# Redesigning a nanobody against glutaredoxin 2

The target was bacterial glutaredoxin 2, a member of a family of small redox proteins. The site ran from a short helix through a loop to neighboring strands, mixing charged and nonpolar side chains. Every structure and outcome described here was computed, and none came from a binding experiment.

Target sequence: MGSTFLILYSKPGCHLCEGLQEKLTQVNQPKFILEIRDITTREDWFAVYQYEIPVLCQKLQDREKPLPRLSPRASVKQLEQMLQKYLI

Starting nanobody: EVQLVESGGGLVQPGRSLTLSCAASGFITDDDAMGWYRQAPGKQRELVAAIRRGRPYYADSVKGRFTISRDNAKNSIYLQMNSLRPEDTALYYCAAYTFGDDIRTYWGQGTQVTVSS

Backbone model:
């Protein structure tokens, strides 16, 4: 059984990004490994994502699958339900 | 799938200009990002310029000298490189980020630009 990898595109000072990251740390199921990508450290991430963050994706071997955006007011339980439904 | 084909590279003297072209095949929309990267021997690939929704982005090292443009009707992007310097010598790659059901990155095979006396 392989590990599940998530990517969160983010930057320092993005309050919506920080809120989502905090909720992700509280998720019990499903299990995943989270990579935080600070778009200010890579010009290509900045060029592509600067108006889109936070962006949460599942990292697959040859692609990234964007996950649905949830309301900033969504609960950790709602986040868990979304992950259980959309992770492949 | 998307295929990218670069052209326009060559050997030029410092101070001269070149225009690179990249033609995309497959489905690409204005919401997708396209751009140019370069890689000199022994160095990491670096972004040169990108464009998405008509908004260009340039690396600091090329601002004021290079201009990216996009022709949606021809499914192509261009890089006008003016005032070329020896440090611009590199293999230049076209790249596309497509935002469909999945985010995918596509790369061309590259076109060589050599700036030398």
């Amino acid at each position: 059984m392989g590990s599940t990898f998530l990517i969160l595109y983010s930057k320092p000072g993005c309050h919506l990004c920080e809120g989502l990251q905090e909720k992700l740390t509280q998720v019990n199921q499903p299990k995943f490994i989270l990579e935080i990508r600070d778009i200010t450290t890579r010009e290509d991430w900045f060029a592509v994502y600067q108006y889109e963050i936070p962006v949460l994706c599942q990292k697959l071997q040859d692609r990234e699958k964007p996950l649905p955006r949830l309301s900033p007011r969504a609960s950790v339980k709602q986040l868990e339900q979304m992950l259980q439904k959309y992770l492949i | 799938e998307v295929q990218l084909v670069e052209s326009g590279g060559g050997l030029v003297q410092p101070g001269r200009s070149l225009t690179l072209s990249c033609a995309a095949s497959g489905f690409i929309t204005d919401d997708d990002a396209m751009g140019w990267y370069r890689q000199a021997p022994g160095k990491q690939r670096e972004l040169v310029a990108a464009i998405r929704r008509g908004r260009p982005y340039y690396a600091d090292s090329v601002k004021g000298r290079f201009t990216i443009s996009r022709d949606n009707a021809k499914n192509s992007i261009y890089l006008q490189m003016n005032s070329l310097r020896p440090e611009d010598t590199a293999l230049y790659y076209c790249a596309a980020y497509t935002f469909g059901d999945d985010i995918r990155t596509y790369w061309g095979q590259g076109t060589q630009v050599t700036v030398s006396s």

Numbering is sequential along each chain and follows no antibody scheme. In the starting model, the nanobody's framework and CDR2 loop met the target's helix and adjoining loop, from E43 to E52. CDR3 reached from that helix to target strand residues R63, E64 and P66. Each design was made from the running best and compared with it.

## R104T

R104T was predicted to bind worse and was dropped. In CDR3, R104 had rested against target R63, placing two positive charges close together. Threonine removed that pairing, yet the complex could not be modelled reliably, so relieving the repulsion was apparently not enough.

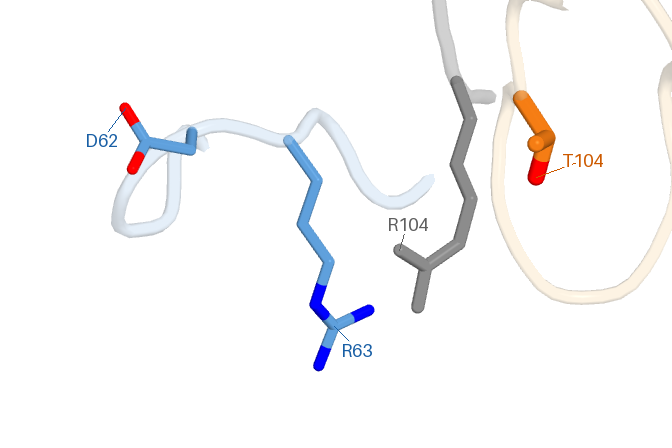
R104T beside target D62 and R63, with the old side chain in gray, the new one in orange and target residues in blue. Here and below, any dashes link polar atoms that lie close in one sampled model; the text counts only contacts that most of the models share.

## R52Q/A59Y

Predicted affinity fell sharply with R52Q/A59Y, and neither CDR2 substitution was kept. Binder R52 had formed a hydrogen bond to the backbone of target V48 and a salt bridge with target E52, while binder A59 only grazed target E43. No dependable pose emerged. Either the lost charge or the added bulk could have been responsible.

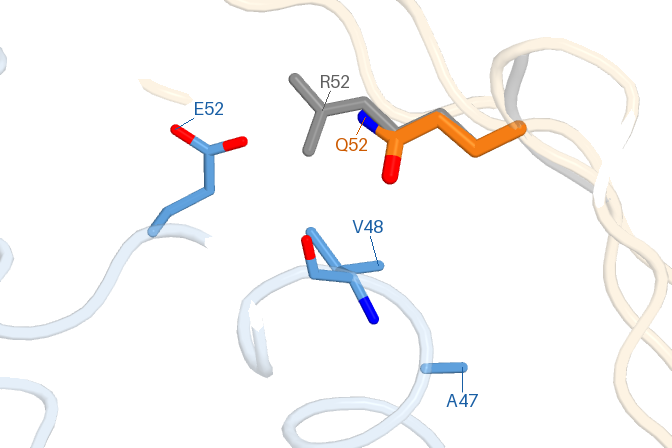
R52Q laid onto the earlier pose, with target A47, V48 and E52.

## D101E

D101E was predicted to bind better and became the running best. This CDR3 residue only brushed target K65 and P66, both before and after. Glutamate carries the same negative charge one carbon farther out, which might suit the nearby lysine, but the contacts did not explain the gain.

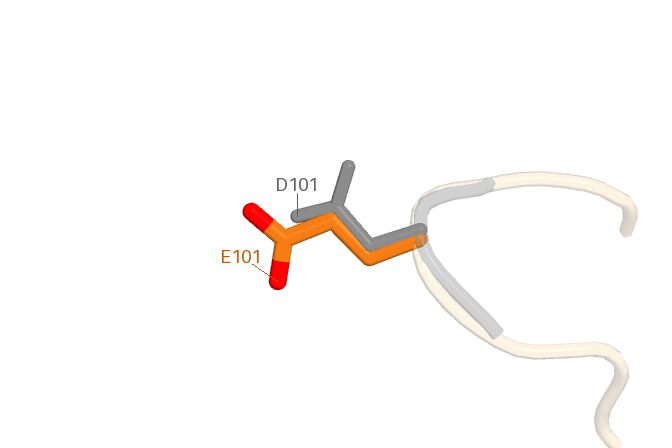
D101E, with no target residue close enough to be drawn.

## F99G/I103P

F99G/I103P was predicted to bind far worse and was discarded. In CDR3, F99 had leaned on target V48, while I103 touched target P66 and shared a backbone hydrogen bond with target E64. The variant had no convincing pose. Glycine removes the aromatic ring, and proline restricts the backbone and lacks an amide hydrogen, so either could have disrupted the loop's fit.

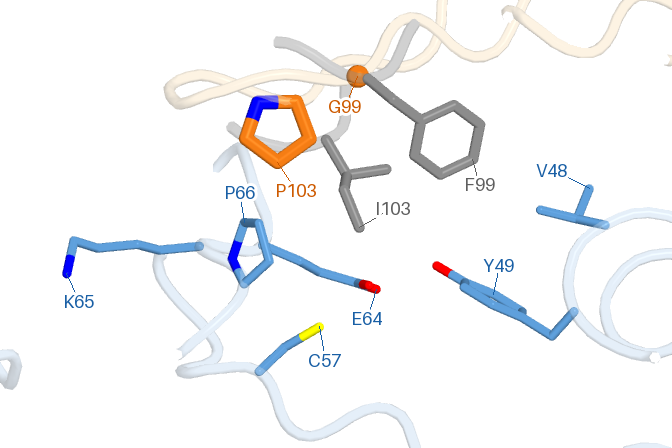
F99G/I103P laid onto the earlier pose, with target V48, Y49, C57 and E64 to P66.

## Y57R

With Y57R, predicted affinity fell steeply, so tyrosine stayed. This CDR2 residue had lain against target E43, F46 and A47. Arginine might seem a good partner for that glutamate, but the model could no longer place the nanobody with confidence. This face of the helix probably suited a flat ring better than a flexible, charged chain.

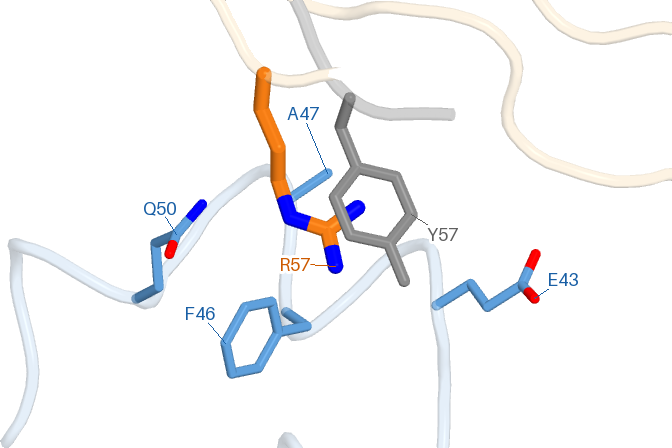
Y57R beside target E43, F46, A47 and Q50.

## R55L

R55L left predicted affinity about the same and was not adopted. Arginine and leucine both rested on target Y51, suggesting that this CDR2 contact did not need a positive charge.

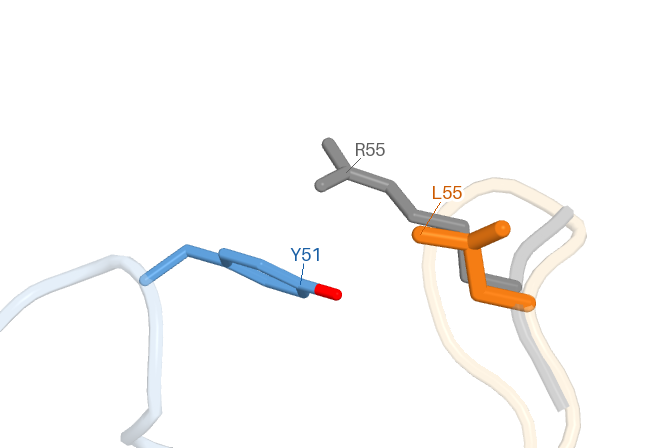
R55L next to target Y51.

## Y57I/Y97L

Y57I/Y97L was predicted to bind much worse, leaving the running best unchanged. Binder Y57 had covered target E43, F46 and A47, and Y97 in CDR3 had touched target V48. The variant gave no reliable pose. Losing the ring at 57 was a plausible cause, given Y57R, but this design did not separate the two substitutions.

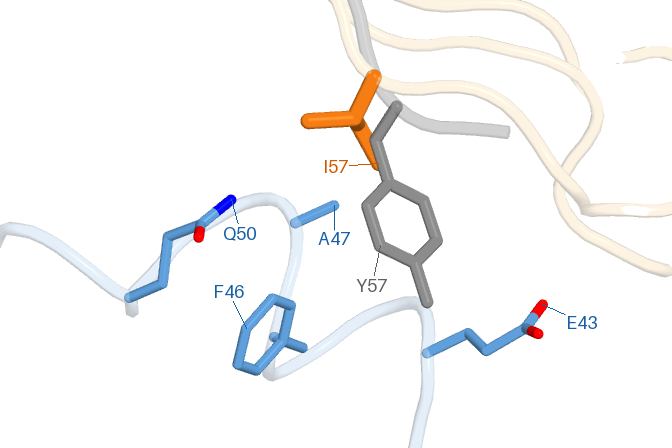
Y57I with target E43, F46, A47 and Q50.

## D102Y

Predicted affinity rose with D102Y, which joined D101E in the running best. In CDR3, aspartate had formed a salt bridge with target R63. Tyrosine gave that up but spread across target L60, R63, K65 and I88. Arginine and lysine have long hydrocarbon stems, so together with leucine and isoleucine they probably offered a good surface for a ring.

Elsewhere, binder Y57 gained a hydrogen bond to target E43 and binder F99 reached target Y49. Framework Y37 lost its hydrogen bond and packing with target D44.

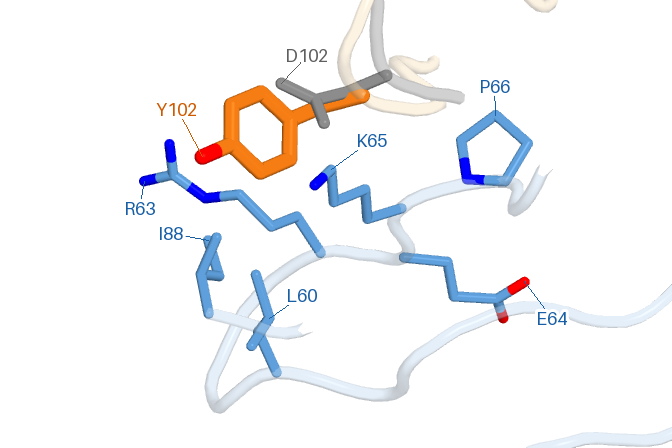
D102Y among target L60, R63 to P66 and I88.

## T98V/R104E

T98V/R104E was predicted to bind better, and both CDR3 substitutions were carried forward. Position 98 made no lasting target contact as either residue. Binder E104 made none either, but the positive charge near target R63 was gone. Charge reversal may have helped, or valine may have influenced the loop's shape. Neither was tested alone, and R104T had suggested that simply removing the charge was insufficient.

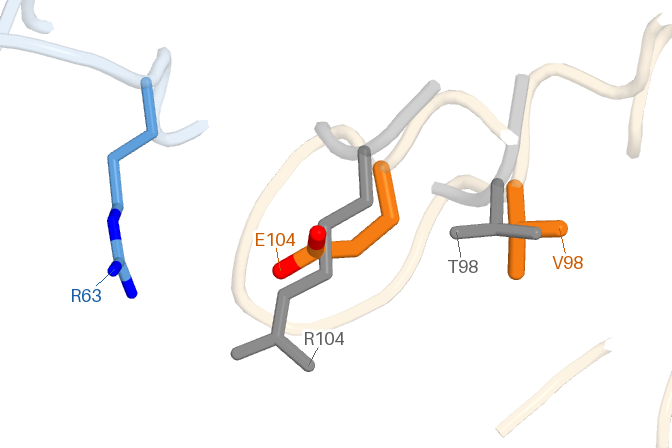
T98V/R104E with target R63.

## I103N

I103N was predicted to bind far worse and was rejected. Asparagine kept both the backbone hydrogen bond with target E64 and the contact with target P66, so the contacts did not account for the drop. One possibility is that a polar amide made a poorer neighbor for the proline ring than isoleucine did.

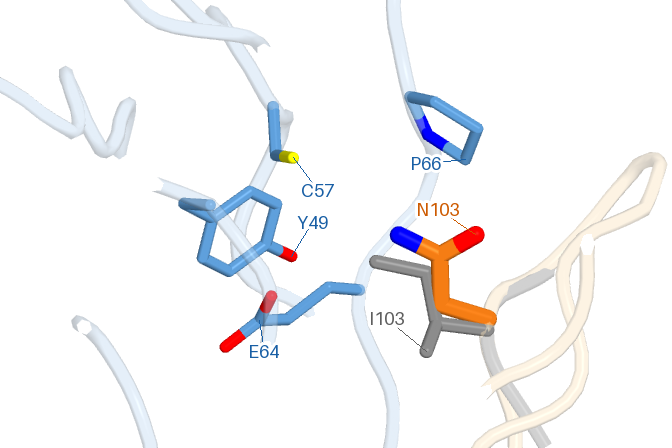
I103N near target Y49, C57, E64 and P66.

## Y102D

Predicted affinity fell a long way with the reversion Y102D, so tyrosine remained. The ring that had spanned target L60, R63, K65 and I88 was gone, and the pose became uncertain. Aspartate had been tolerated earlier, but it now shared the loop with both E101 and E104, perhaps crowding negative charges.

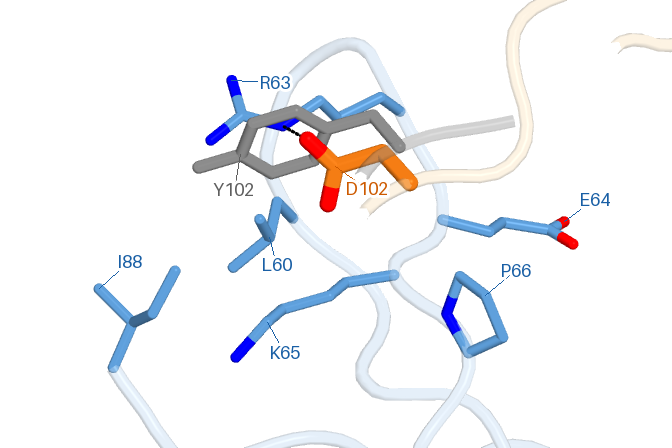
Y102D beside target L60, R63 to P66 and I88.

## Y102N

Y102N was also predicted to bind much worse and was not kept. Asparagine yielded no trustworthy pose in place of tyrosine's broad contact with the target's strands and I88. Because asparagine is neutral, this pointed to the missing ring, more than charge, as the shared problem.

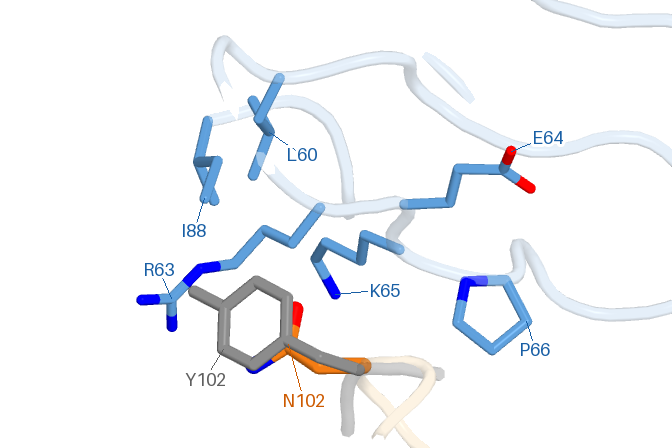
Y102N laid onto the earlier pose, with target L60, R63 to P66 and I88.

## A33L/A50W

With A33L/A50W, predicted affinity fell sharply, and both alanines stayed. A33 in CDR1 had lightly touched target V48, as A50 in CDR2 had target A47. Larger side chains might have filled out those contacts, but no clear binding arrangement resulted. There may have been too little room at one or both positions.

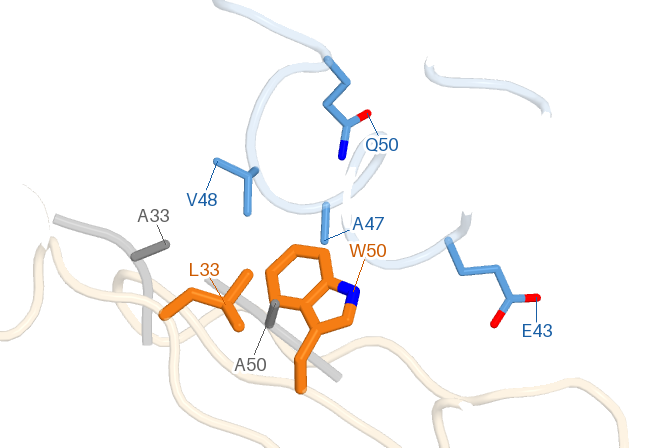
A33L/A50W with target E43, A47, V48 and Q50.

## Y97L/Y102F

Y97L/Y102F was predicted to bind better and became the running best. Binder Y97 had by then only skimmed target V48, whereas leucine packed against it. Binder F102 kept the contacts with target L60, R63, K65 and I88, so these did not require the hydroxyl. Binder E101 also gained a salt bridge with target K65, and binder I103 gained packing against target E64.

Neither substitution could be credited alone. Still, leucine's acceptability here strengthened the suspicion that Y57I had caused the loss in Y57I/Y97L.

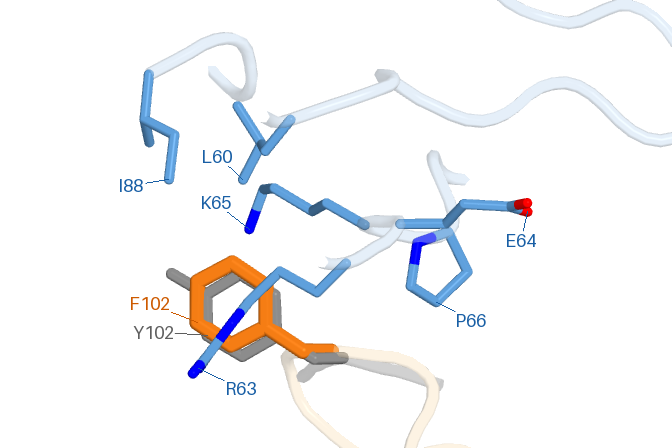
Y102F among target L60, R63 to P66 and I88.

## R52K/F99Q

Predicted affinity fell with R52K/F99Q, and the pair was set aside. Lysine preserved arginine's hydrogen bond to the backbone of target V48 and its contact with target E52, even adding packing on the former and a salt bridge to the latter. Glutamine, however, scarcely reached target V48 and Y49, where phenylalanine had sat. That lost packing was the likelier cause, although it was not isolated.

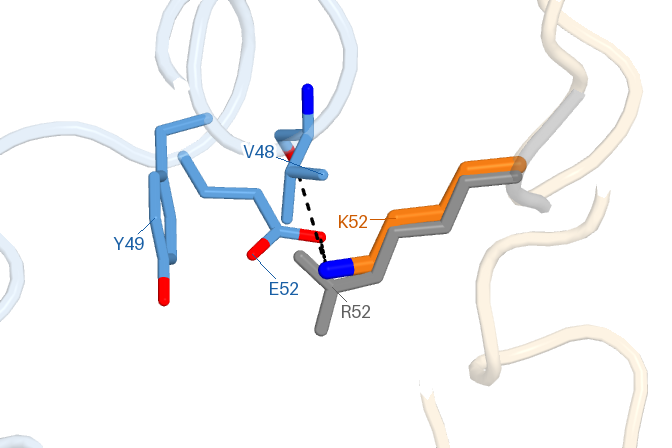
R52K beside target V48, Y49 and E52.

## R55N

R55N was predicted to bind about as well as the running best, which kept its arginine. Asparagine maintained the contact with target Y51, as leucine had. Charged, nonpolar and polar side chains all seemed acceptable here.

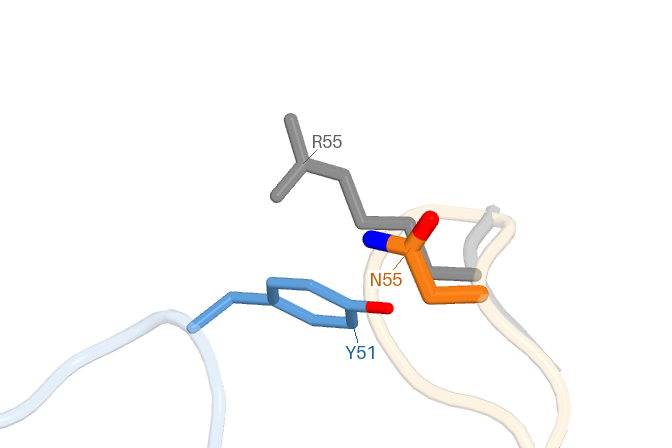
R55N next to target Y51.

## V98T/F102D

V98T/F102D was predicted to bind far worse and was discarded. Binder V98 had no persistent target contact, while F102 had covered target L60, R63, K65 and I88. With both starting residues restored, the nanobody could not be placed reliably. The loss matched the earlier removals of this ring, though V98T may have contributed.

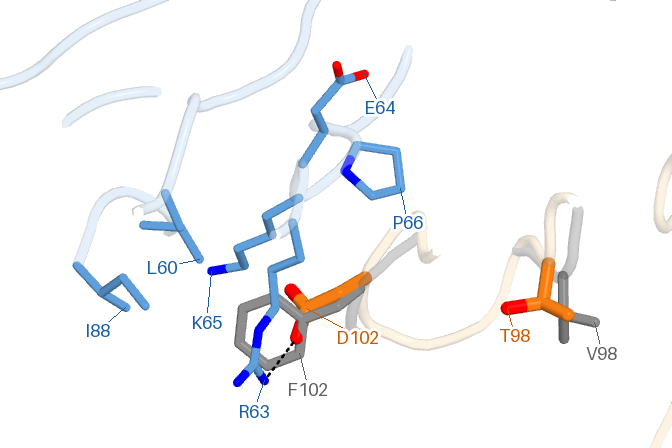
V98T/F102D with target L60, R63 to P66 and I88.

## D101E/T98V/R104E/Y97L/D102F together

The best design overall carried these five substitutions, all in CDR3. It was predicted to bind far better than the starting nanobody, and its interface was modelled with confidence.

Final nanobody: EVQLVESGGGLVQPGRSLTLSCAASGFITDDDAMGWYRQAPGKQRELVAAIRRGRPYYADSVKGRFTISRDNAKNSIYLQMNSLRPEDTALYYCAALVFGEFIETYWGQGTQVTVSS

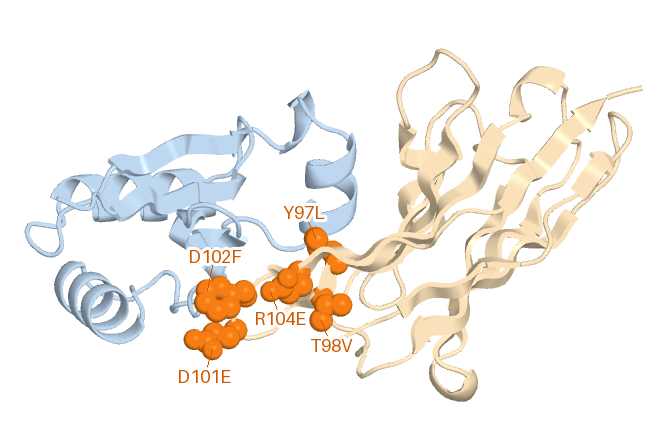
The final complex, with the target in pale blue, the nanobody in pale orange and the side chains that differ from the start as orange spheres.

## What this target wants from a binder

At the target's strands, the predictions favor an aromatic ring at binder position 102, covering target L60, R63, K65 and nearby I88. They also favor nonpolar I103 against target P66, with its backbone bonded to target E64, and glutamate at 101 near target K65. Binder V98 and E104 are supported only as a pair.

At the helix, they favor binder Y57 over target E43, F46 and A47. On evidence from paired substitutions, they also favor hydrophobic L97 and F99 around target V48. At the adjoining loop, binder R52 bonded to the backbone of target V48, and the untested binder R53 paired with target E52, while position 55 accepted varied side chains.

The predictions argue against small polar residues at binder position 102, asparagine at 103, threonine at 104, removing the rings at 57 or 99, and enlarging 33 and 50 together.